The target is acyl-ACP--UDP-N-acetylglucosamine O-acyltransferase from Synergistota, possibly just one domain of it.

Target sequence: MGVCIHPTAIVSPKAQLGDNVKIGPFCIVDDKVVIGDNTELRAYVHIYDYSVIGSGCTIFDHTVIGGEPQDITFKNEESWVRIGNNIMCREYVTINRAVGEGKATTVGDNCFLMENVHLAHNVEIGHDCTIANKCGFSGHTKIGDYVVVGGMAGFHQFVHVGSYCMIGGLSKIVRDVPPFCLANGSPIKVYDINRVGLRRRGFDAEARKQIRQMYRTLYSPNLTIREGLAVLEKNFGSIPECRMILDFAAASTRGLSPRIDHDWGRKSAEEKDID

Starting minibinder sequence: MSLLEEVKEKAKKLGYSDKANKVVKSLEEGNLDDALFNARLFSMYVLFDAMANQEIASALSSGSDDDDDDDDDDDELLKLLEELLEIIKEAKDS

Co-folded model of the target and the binder:
């Protein structure tokens, strides 16, 4: 009910503001904007047309949501940004709306985007993700749920990162990172399962052992990735976590990242279809 | 022992006293927004330290050894922090 708009803010009367929305000094809110209940815009925030922001969010100073894609092919079509509930965007976050009529750049519920994160057009971030300072997501990047990304990581266009991954700081993500993985490096490599993150999310010791065994199977030194996927399906295919890995791999267009291992690097180079 | 006391004790053991103190101070001041932010940040630091330790252990082994089911103090602290985060979120919503 009690919308609070600072006198210096410029808020379109066409914007749809929920109950208890707070808009701080020098904010600009465009016409075709929806902001859910209890969301706060701190100061110097600009929300462009075609932005839908959920409830309970806190948007910090100088963040820009809904800016035009930095893609020369953009033709001012009606494309969107859709932000879920309970999001914290720290200072200087930039989220561009998508390229393509009706398409959206999306962020799921309960995400924490730290200072100076950039989401390019058509980026999709799942729910319950933490993205540390200064990460850059190129266009069409897809991040699953419960992902943690370290500071100053950079994502190439069309890269997918599966749910429950942890990505090290300063990483260059040039290939897809399958779910449940701990990955780091420039270029990115898979080190292990994300043991700590999985335990935090309720995966017990048996579940974590199974996932580790699935990845030992997939990345077996005696198998190509395609052969590994076939064996993985045969041996574990009825297990939900295995289905997640298989579905992720089937949707992968950048190819799966290699494991960190001097033997794996040599054997993965023999698989010509990764690139 | 209360959840907050468990967090403080574990944090001290692991060298995170300054981060635990910021969460405690925010809660004592009744500033639930700061408490939530500080607790999230604390959790993130523990996660990245755990990641670095896992990378070091992997680099030092011959690649086959470990007992991958060990619960360690980092895991325990992260579980406590998740519980604390939920309590702070509920308090903000009430």
């Amino acid at each position: 009910m009690g919308v609070c708009i600072h006198p210096t803010a410029i808020v379109s009367p066409k914007a749809q503001l929920g109950d208890n929305v707070k808009i701080g000094p020098f904010c600009i809110v465009d016409d075709k904007v929806v902001i859910g209940d209890n969301t706060e815009l701190r100061a110097y925030v600009h929300i462009y047309d075609y932005s839908v922001i959920g409830s309970g969010c806190t948007i910090f100073d100088h963040t820009v949501i809904g800016g035009e894609p930095q893609d020369i092919t953009f033709k001012n079509e009606e494309s969107w940004v859709r932000i879920g509930n309970n999001i914290m965007c720290r200072e200087y976050v930039t989220i561009n709306r998508a390229v393509g009529e009706g398409k959206a750049t999306t962020v799921g519920d309960n995400c924490f985007l730290m200072e100076n994160v950039h989401l390019a057009h058509n980026v999709e971030i799942g729910h319950d993700c933490t993205i540390a300072n200064k990460c850059g997501f190129s266009g069409h990047t897809k991040i699953g749920d419960y992902v943690v990304v370290g500071g100053m990581a950079g994502f190439h266009q069309f890269v997918h990162v599966g749910s429950y991954c942890m990505i090290g700081g300063l990483s260059k993500i040039v290939r897809d990172v399958p779910p449940f993985c701990l990955a780091n490096g420039s270029p990115i490599k898979v080190y292990d399962i994300n043991r700590v993150g999985l335990r935090r999310r309720g995966f017990d010791a048996e579940a974590r052992k199974q996932i580790r065994q699935m990845y030992r199977t997939l990345y077996s030194p005696n198998l190509t990735i395609r052969e590994g996927l076939a064996v993985l399906e045969k041996n574990f295919g009825s297990i939900p976590e295995c289905r997640m890995i298989l579905d992720f791999a089937a949707a992968s267009t950048r190819g799966l990242s290699p494991r960190i291992d001097h033997d794996w690097g040599r054997k993965s180079a023999e698989e010509k279809d990764i690139d | 022992m209360s959840l907050l006391e468990e967090v403080k004790e574990k944090a001290k053991k692991l060298g995170y006293s300054d981060k635990a103190n910021k969460v405690v101070k925010s809660l004592e001041e009744g500033n639930l927004d700061d408490a939530l932010f500080n607790a999230r940040l604390f959790s993130m630091y523990v996660l990245f330290d755990a990641m670095a330790n896992q990378e070091i252990a992997s680099a030092l082994s011959s690649g086959s050894d470990d007992d991958d089911d060990d619960d360690d103090d980092d895991d325990e602290l992260l579980k406590l922090l998740e519980e604390l985060l939920e309590i702070i979120k509920e308090a903000k919503d009430s």

All structures and effects on binding here are a model's predictions, and none was measured.

## Mutant 1: R40W/E55D

When R40W/E55D went into the binder, predicted affinity fell. In the starting design, both positions faced the target from helix 3: R40 lay against target F112, while E55 hydrogen-bonded to target N184 and touched Y191. The mutant could not be placed reliably, so its contacts offered no explanation. The start remained the baseline.

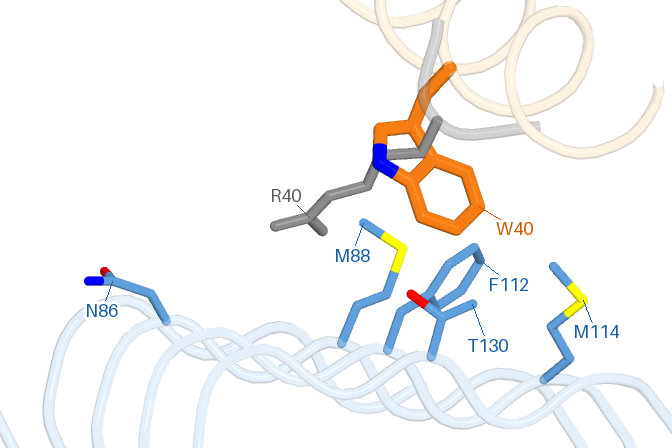
R40W near target N86, M88, F112, M114 and T130, with the old side chain gray, the new one orange and target residues blue. These views use one predicted model apiece and draw its polar contacts as dashes; the text counts only contacts that most of the models share.

## Mutant 2: F48M/E82D/D93N

Under F48M/E82D/D93N, the modelled interface became stronger. On helix 3, F48 had covered target V148, V149, G150 and M166, whereas methionine kept only M166. On helix 4, the shorter D82 retained a salt bridge to target R200 but lost R201, and N93 added a hydrogen bond to target N86. That bond may have helped, though no swap was tested alone. This became the baseline.

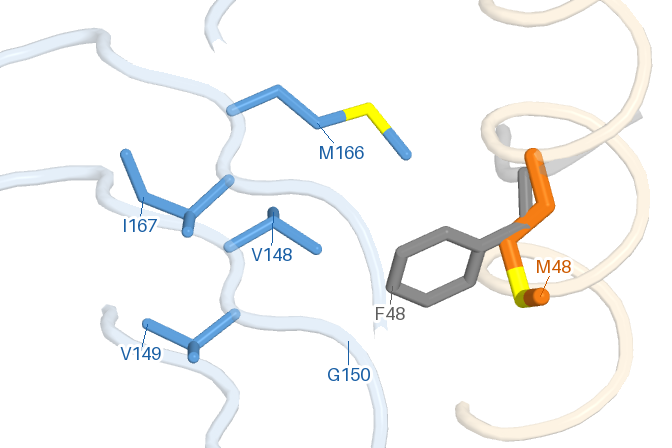
F48M beside target V148, V149, G150, M166 and I167.

## Mutant 3: F37M/L47M

Predicted affinity following F37M/L47M turned out higher. Binder position 37 traded target F112 for F60 and M88 while keeping R90, and position 47 traded target R200 for V148 while keeping M166. Binder L41 now reached target F112 and M114, and binder L78 met R200. Flexible methionines may have let helix 3 settle more closely against the target. Both swaps were carried forward.

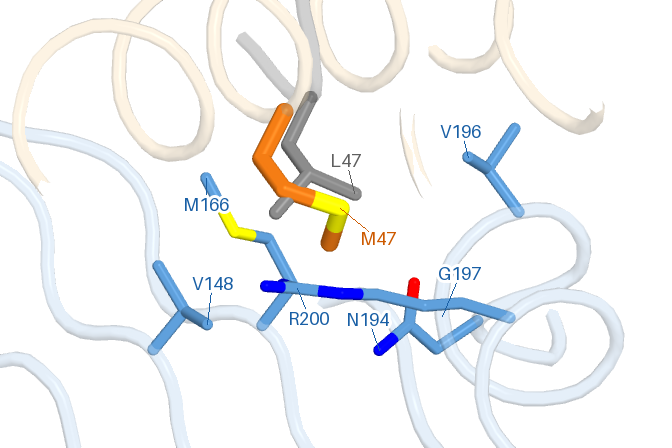
L47M among target V148, M166, V196, G197 and R200.

## Mutant 4: D75Q/D82V

With D75Q/D82V introduced, computed affinity fell sharply. Both swaps removed acids from helix 4. Q75 gave up a salt bridge to target R199 but still lay against it and added V196. V82 only grazed target R200, where aspartate had paired with both R200 and R201. Leaving those arginines without an acidic partner was a plausible cost, and the baseline stood.

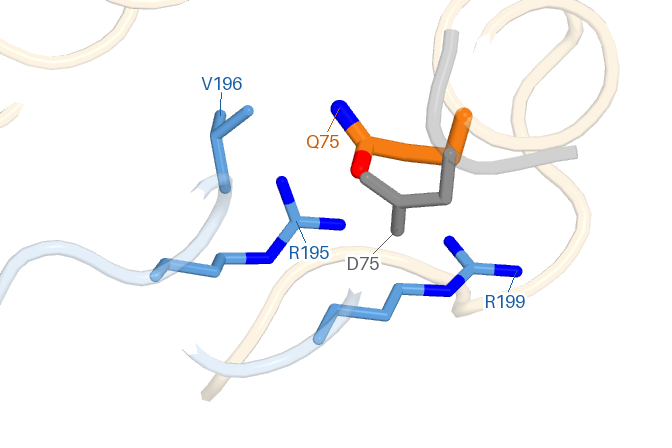
D75Q beside target R195, V196 and R199.

## Mutant 5: R40E/Q54I/K79R

Putting R40E/Q54I/K79R into the binder lowered predicted affinity greatly. Binder Q54 had hydrogen-bonded to target D192 and the backbone of I193 and R195. Isoleucine has no polar group for such bonds and kept only the contact with target L182. E40 stayed against target F112 but lost the bond to the backbone of N86, while position 79 remained marginal. The lost hydrogen bonds probably mattered, and the mutant was dropped.

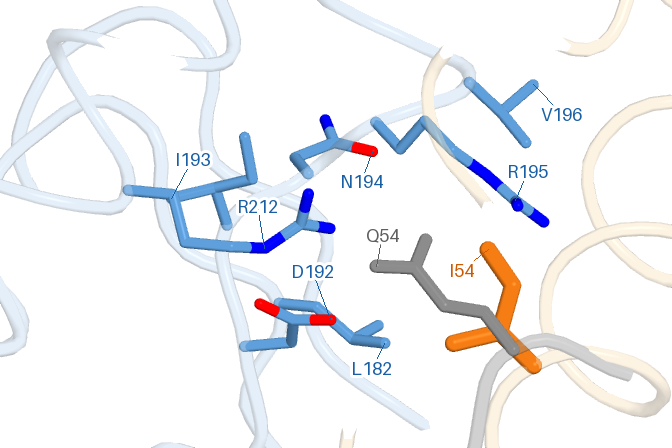
Q54I near target L182, D192, I193, N194 and R195.

## Mutant 6: E55M/K89E

Under E55M/K89E, the predicted interface was neither clearly stronger nor weaker. M55 could not make glutamate's hydrogen bond to target N184, but it still touched N184 and Y191 and added L182. Binder K89 had only brushed target N110, so E89 had little to lose. Nonpolar contact at 55 apparently could replace the polar bond. The baseline stayed.

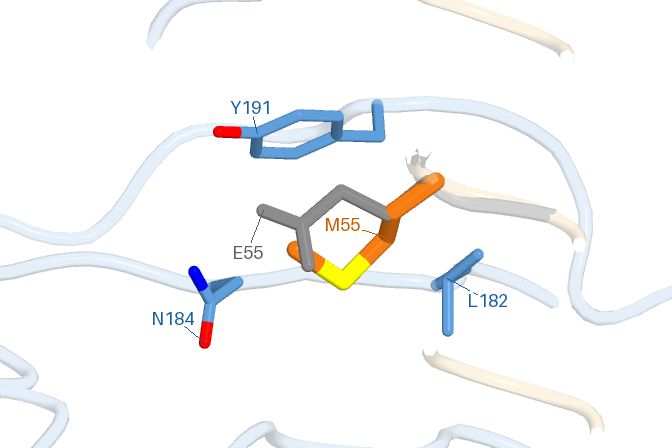
E55M beside target L182, N184 and Y191.

## Mutant 7: E55D

Modelled affinity following E55D alone turned out lower. Aspartate has glutamate's charge but is one carbon shorter, and it made no lasting contact with target N184 or Y191. Binder Q54 also lost its bond to the backbone of target R195. Since methionine had been tolerated, reach seemed more important here than charge. E55 was retained.

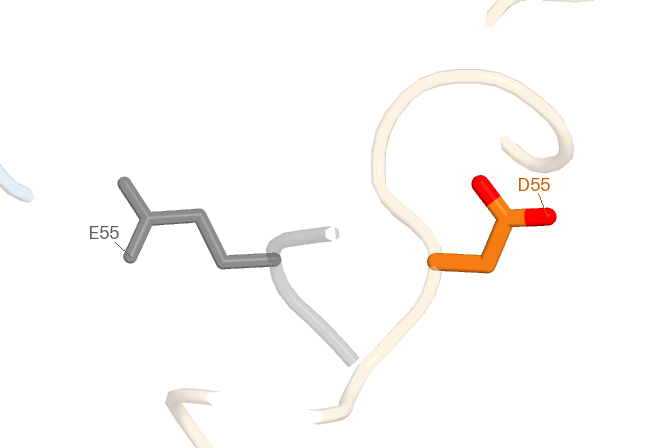
E55D with the old binder laid onto the new pose, and no target residue near enough to draw.

## Mutant 8: D33P/D67N

With D33P/D67N introduced, predicted affinity held about steady. Binder D33 had paired with target R42 but sat near the like-charged E40, so proline may have removed an attraction and a repulsion together. In the binder's acidic loop, position 67 was marginal before and after, while D68 gained a salt bridge to target R208. Neither swap was kept.

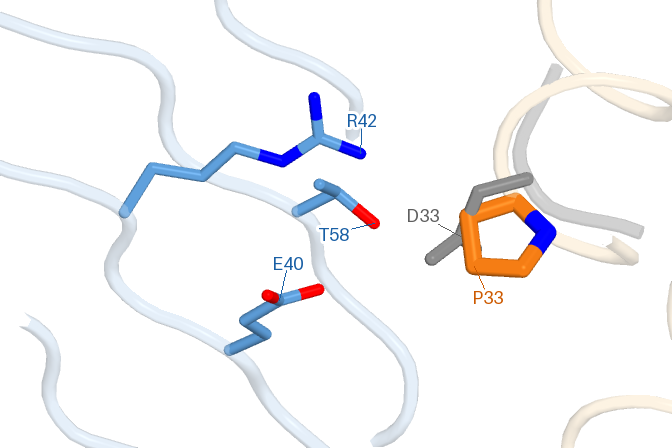
D33P near target E40, R42 and T58.

## Mutant 9: D72L/K92L

When D72L/K92L went in, computed affinity dropped. D72, in the binder's loop, lost its salt bridge to target R195, and K92, on helix 4, lost faint contacts with target N38, G56 and T58. Neither leucine found a steady partner on these polar surfaces. The salt bridge looked the likelier cause, though the swaps were not separated. The baseline stood.

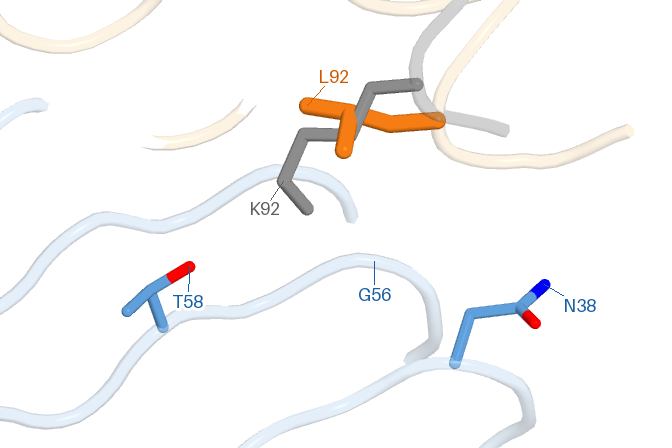
K92L near target N38, G56 and T58.

## Mutant 10: E55L/D72N/D82R

Under E55L/D72N/D82R, the modelled interface became far weaker, and no dependable binding arrangement emerged. The swaps removed the binder acids that had engaged target N184, R195, R200 and R201. Arginine at 82 would presumably also repel target R200 and R201, but there were no trustworthy contacts to confirm this. The mutant was discarded.

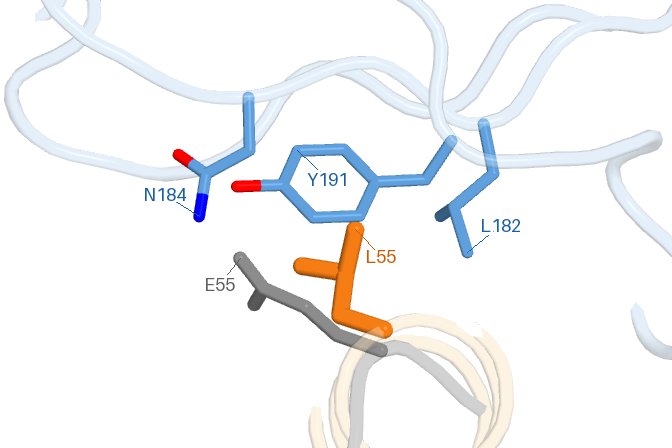
E55L laid onto the earlier design's pose, beside target L182, N184 and Y191.

## Mutant 11: D75V

Predicted affinity following D75V turned out higher. Valine surrendered the salt bridge to target R199 but rested against both R199 and V196. An arginine's stalk is nonpolar, so a small hydrophobic side chain may suit this spot better than a charge. Glutamine had touched the same residues in mutant 4, which pointed to D82V as the likelier problem there. V75 joined the baseline.

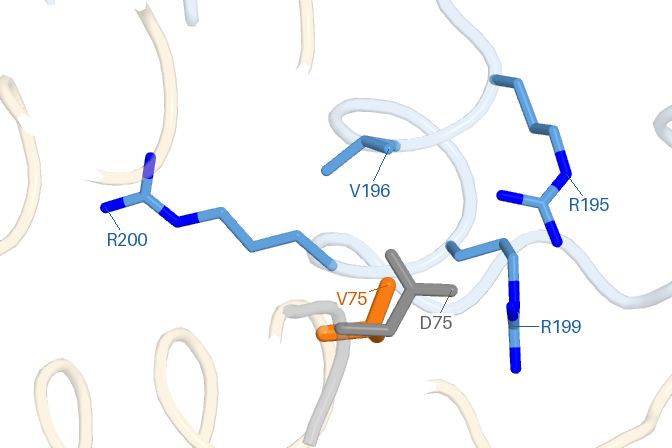
D75V beside target R195, V196, R199 and R200.

## Mutant 12: S58I/D69A

With S58I/D69A introduced, modelled affinity was essentially unchanged. On helix 3, position 58 exchanged a hydrogen bond to target D192 for nonpolar contact with Y191. In the loop, D69 had only skimmed target R199 and R208, and A69 bonded to R199 through its backbone, which needs no particular side chain. The baseline stayed.

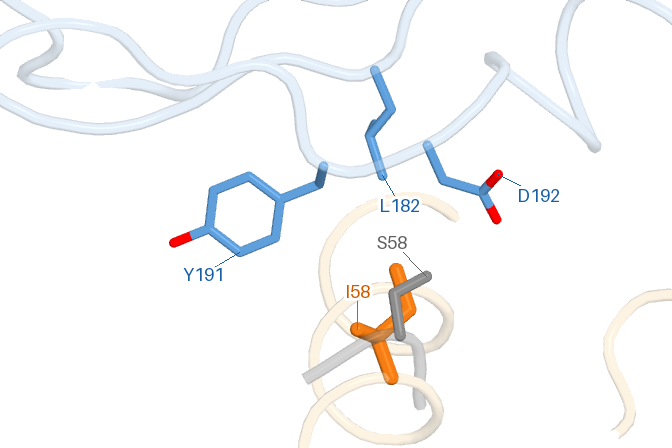
S58I near target L182, Y191 and D192.

## Mutant 13: D33V/M44F

Putting D33V/M44F into the binder raised predicted affinity. M44 had touched target T130 and V148, and the phenylalanine ring extended this to M114, A132 and G150. Binder M48 also settled onto target G150 and M166. V33 made only light contacts, shedding both the salt bridge to target R42 and the repulsion from E40. Fuller coverage of the largely nonpolar patch around 44 seemed the likelier benefit. The pair became the baseline.

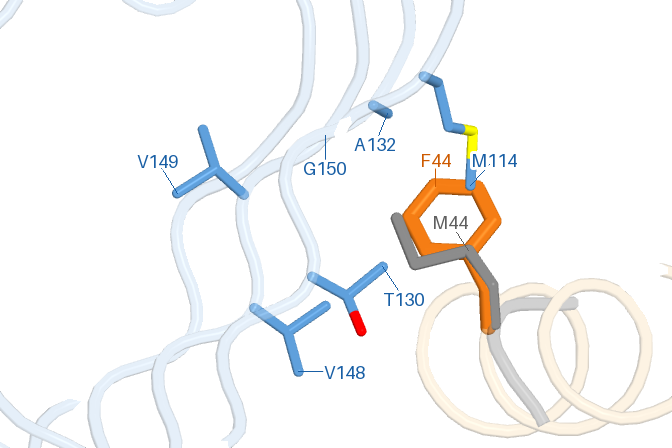
M44F against target M114, T130, A132, V148 and G150.

## Mutant 14: D68E/K89Q

Under D68E/K89Q, the computed interface stayed about as strong. Either acid at binder position 68 only grazed target R195 and R199. Q89 replaced lysine's hydrogen bond to target N110 with bonds to N86 and the backbone of G56, apparently an even trade on a surface with several polar partners. Neither swap was adopted.

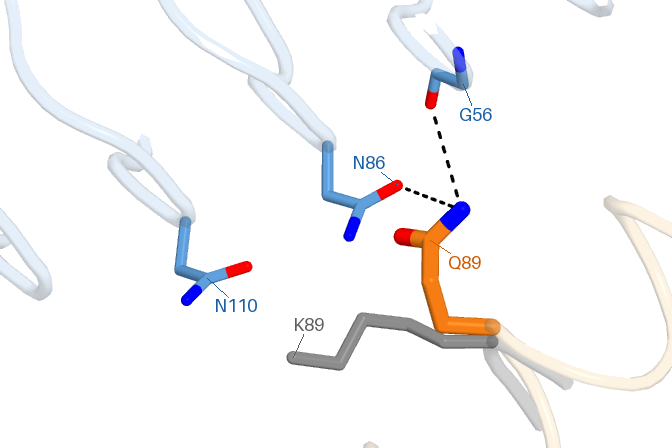
K89Q near target G56, N86 and N110.

## Mutant 15: F44M/V75D/N93D

Predicted affinity following F44M/V75D/N93D turned out lower. All three swaps restored starting residues. M44 lost target M114 and G150, D75 regained its salt bridge to target R199 but left V196, and D93 lost hydrogen bonds to target N38 and N86. The result agreed with the earlier gains without showing each position's share. The baseline stood.

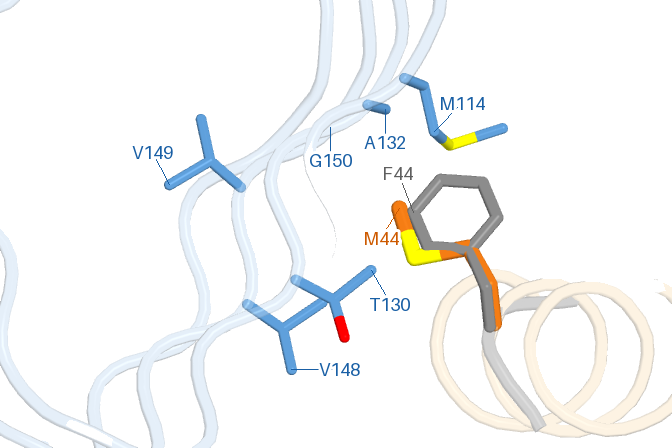
F44M beside target M114, T130, A132, V148 and G150.

## Mutant 16: D67A

With D67A introduced, modelled affinity held roughly level. In the baseline, binder D67 had salt bridges to target R195, R208 and R212, whereas alanine merely brushed R195. Binder D68 took over R195 and R208, although D69 and D72 each lost arginine contacts. The loop's aspartates seemed able to cover for one another. D67 was retained.

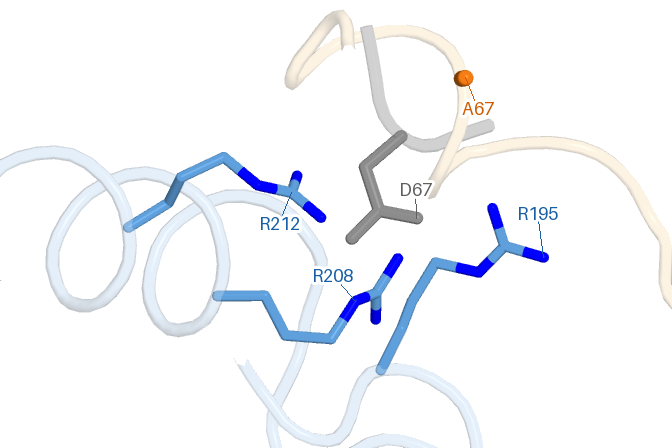
D67A near target R195, R208 and R212.

## Mutant 17: D65E

When D65E went into the binder, predicted affinity hardly moved. The loop's D65 had formed a salt bridge with target R216, which the longer glutamate only grazed. That pairing probably contributed little, and the baseline stayed.

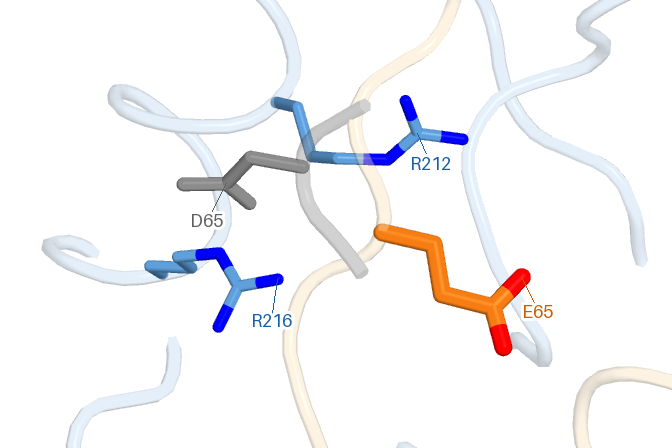
D65E near target R212 and R216.

## What the target wants from a binder

The best design was mutant 13, carrying D33V/F37M/M44F/L47M/F48M/D75V/E82D/D93N. It was predicted to bind far better than the start, with a confidently modelled interface.

Final sequence: MSLLEEVKEKAKKLGYSDKANKVVKSLEEGNLVDALMNARLFSFYVMMDAMANQEIASALSSGSDDDDDDDDDDVELLKLLDELLEIIKEAKNS

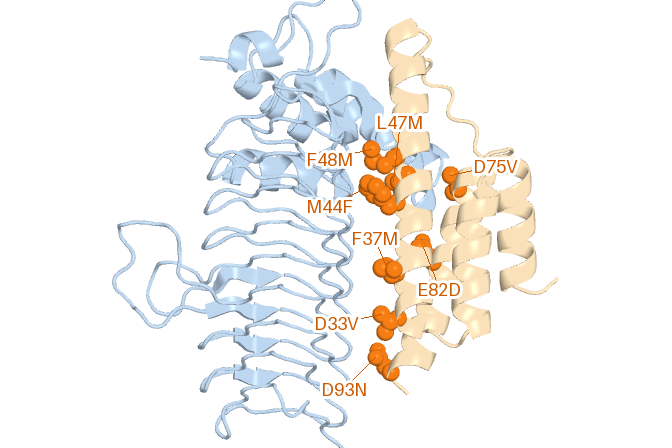
The final complex, with the target pale blue, the binder pale orange and side chains changed from the start as orange spheres.

The predictions favor a hydrophobic face on binder helix 3: methionines at 37, 47, 48 and 51, leucine at 41 and phenylalanine at 44. These covered a target surface running from M88 and F112 through V148 to M166 and L182. Small, nonpolar V75 on helix 4 suited target V196 and R199, and it was the only gain traced to a single swap.

Around that face, the predictions favor hydrogen-bonding side chains at binder R40, Q54 and N93, and enough reach at 55, from glutamate or methionine, to meet target N184. They also favor acids at 82, facing target R200 and R201, and at 72, facing target R195. Except at 55, this evidence came from combined swaps. Binder positions 33, 58, 65, 67 to 69 and 89 appeared more forgiving.

The changes to avoid, on these predictions, are shortening 55 to aspartate and, less certainly, removing the hydrogen-bonding groups of 40 and 54, neutralizing 72, or making 82 neutral or positive.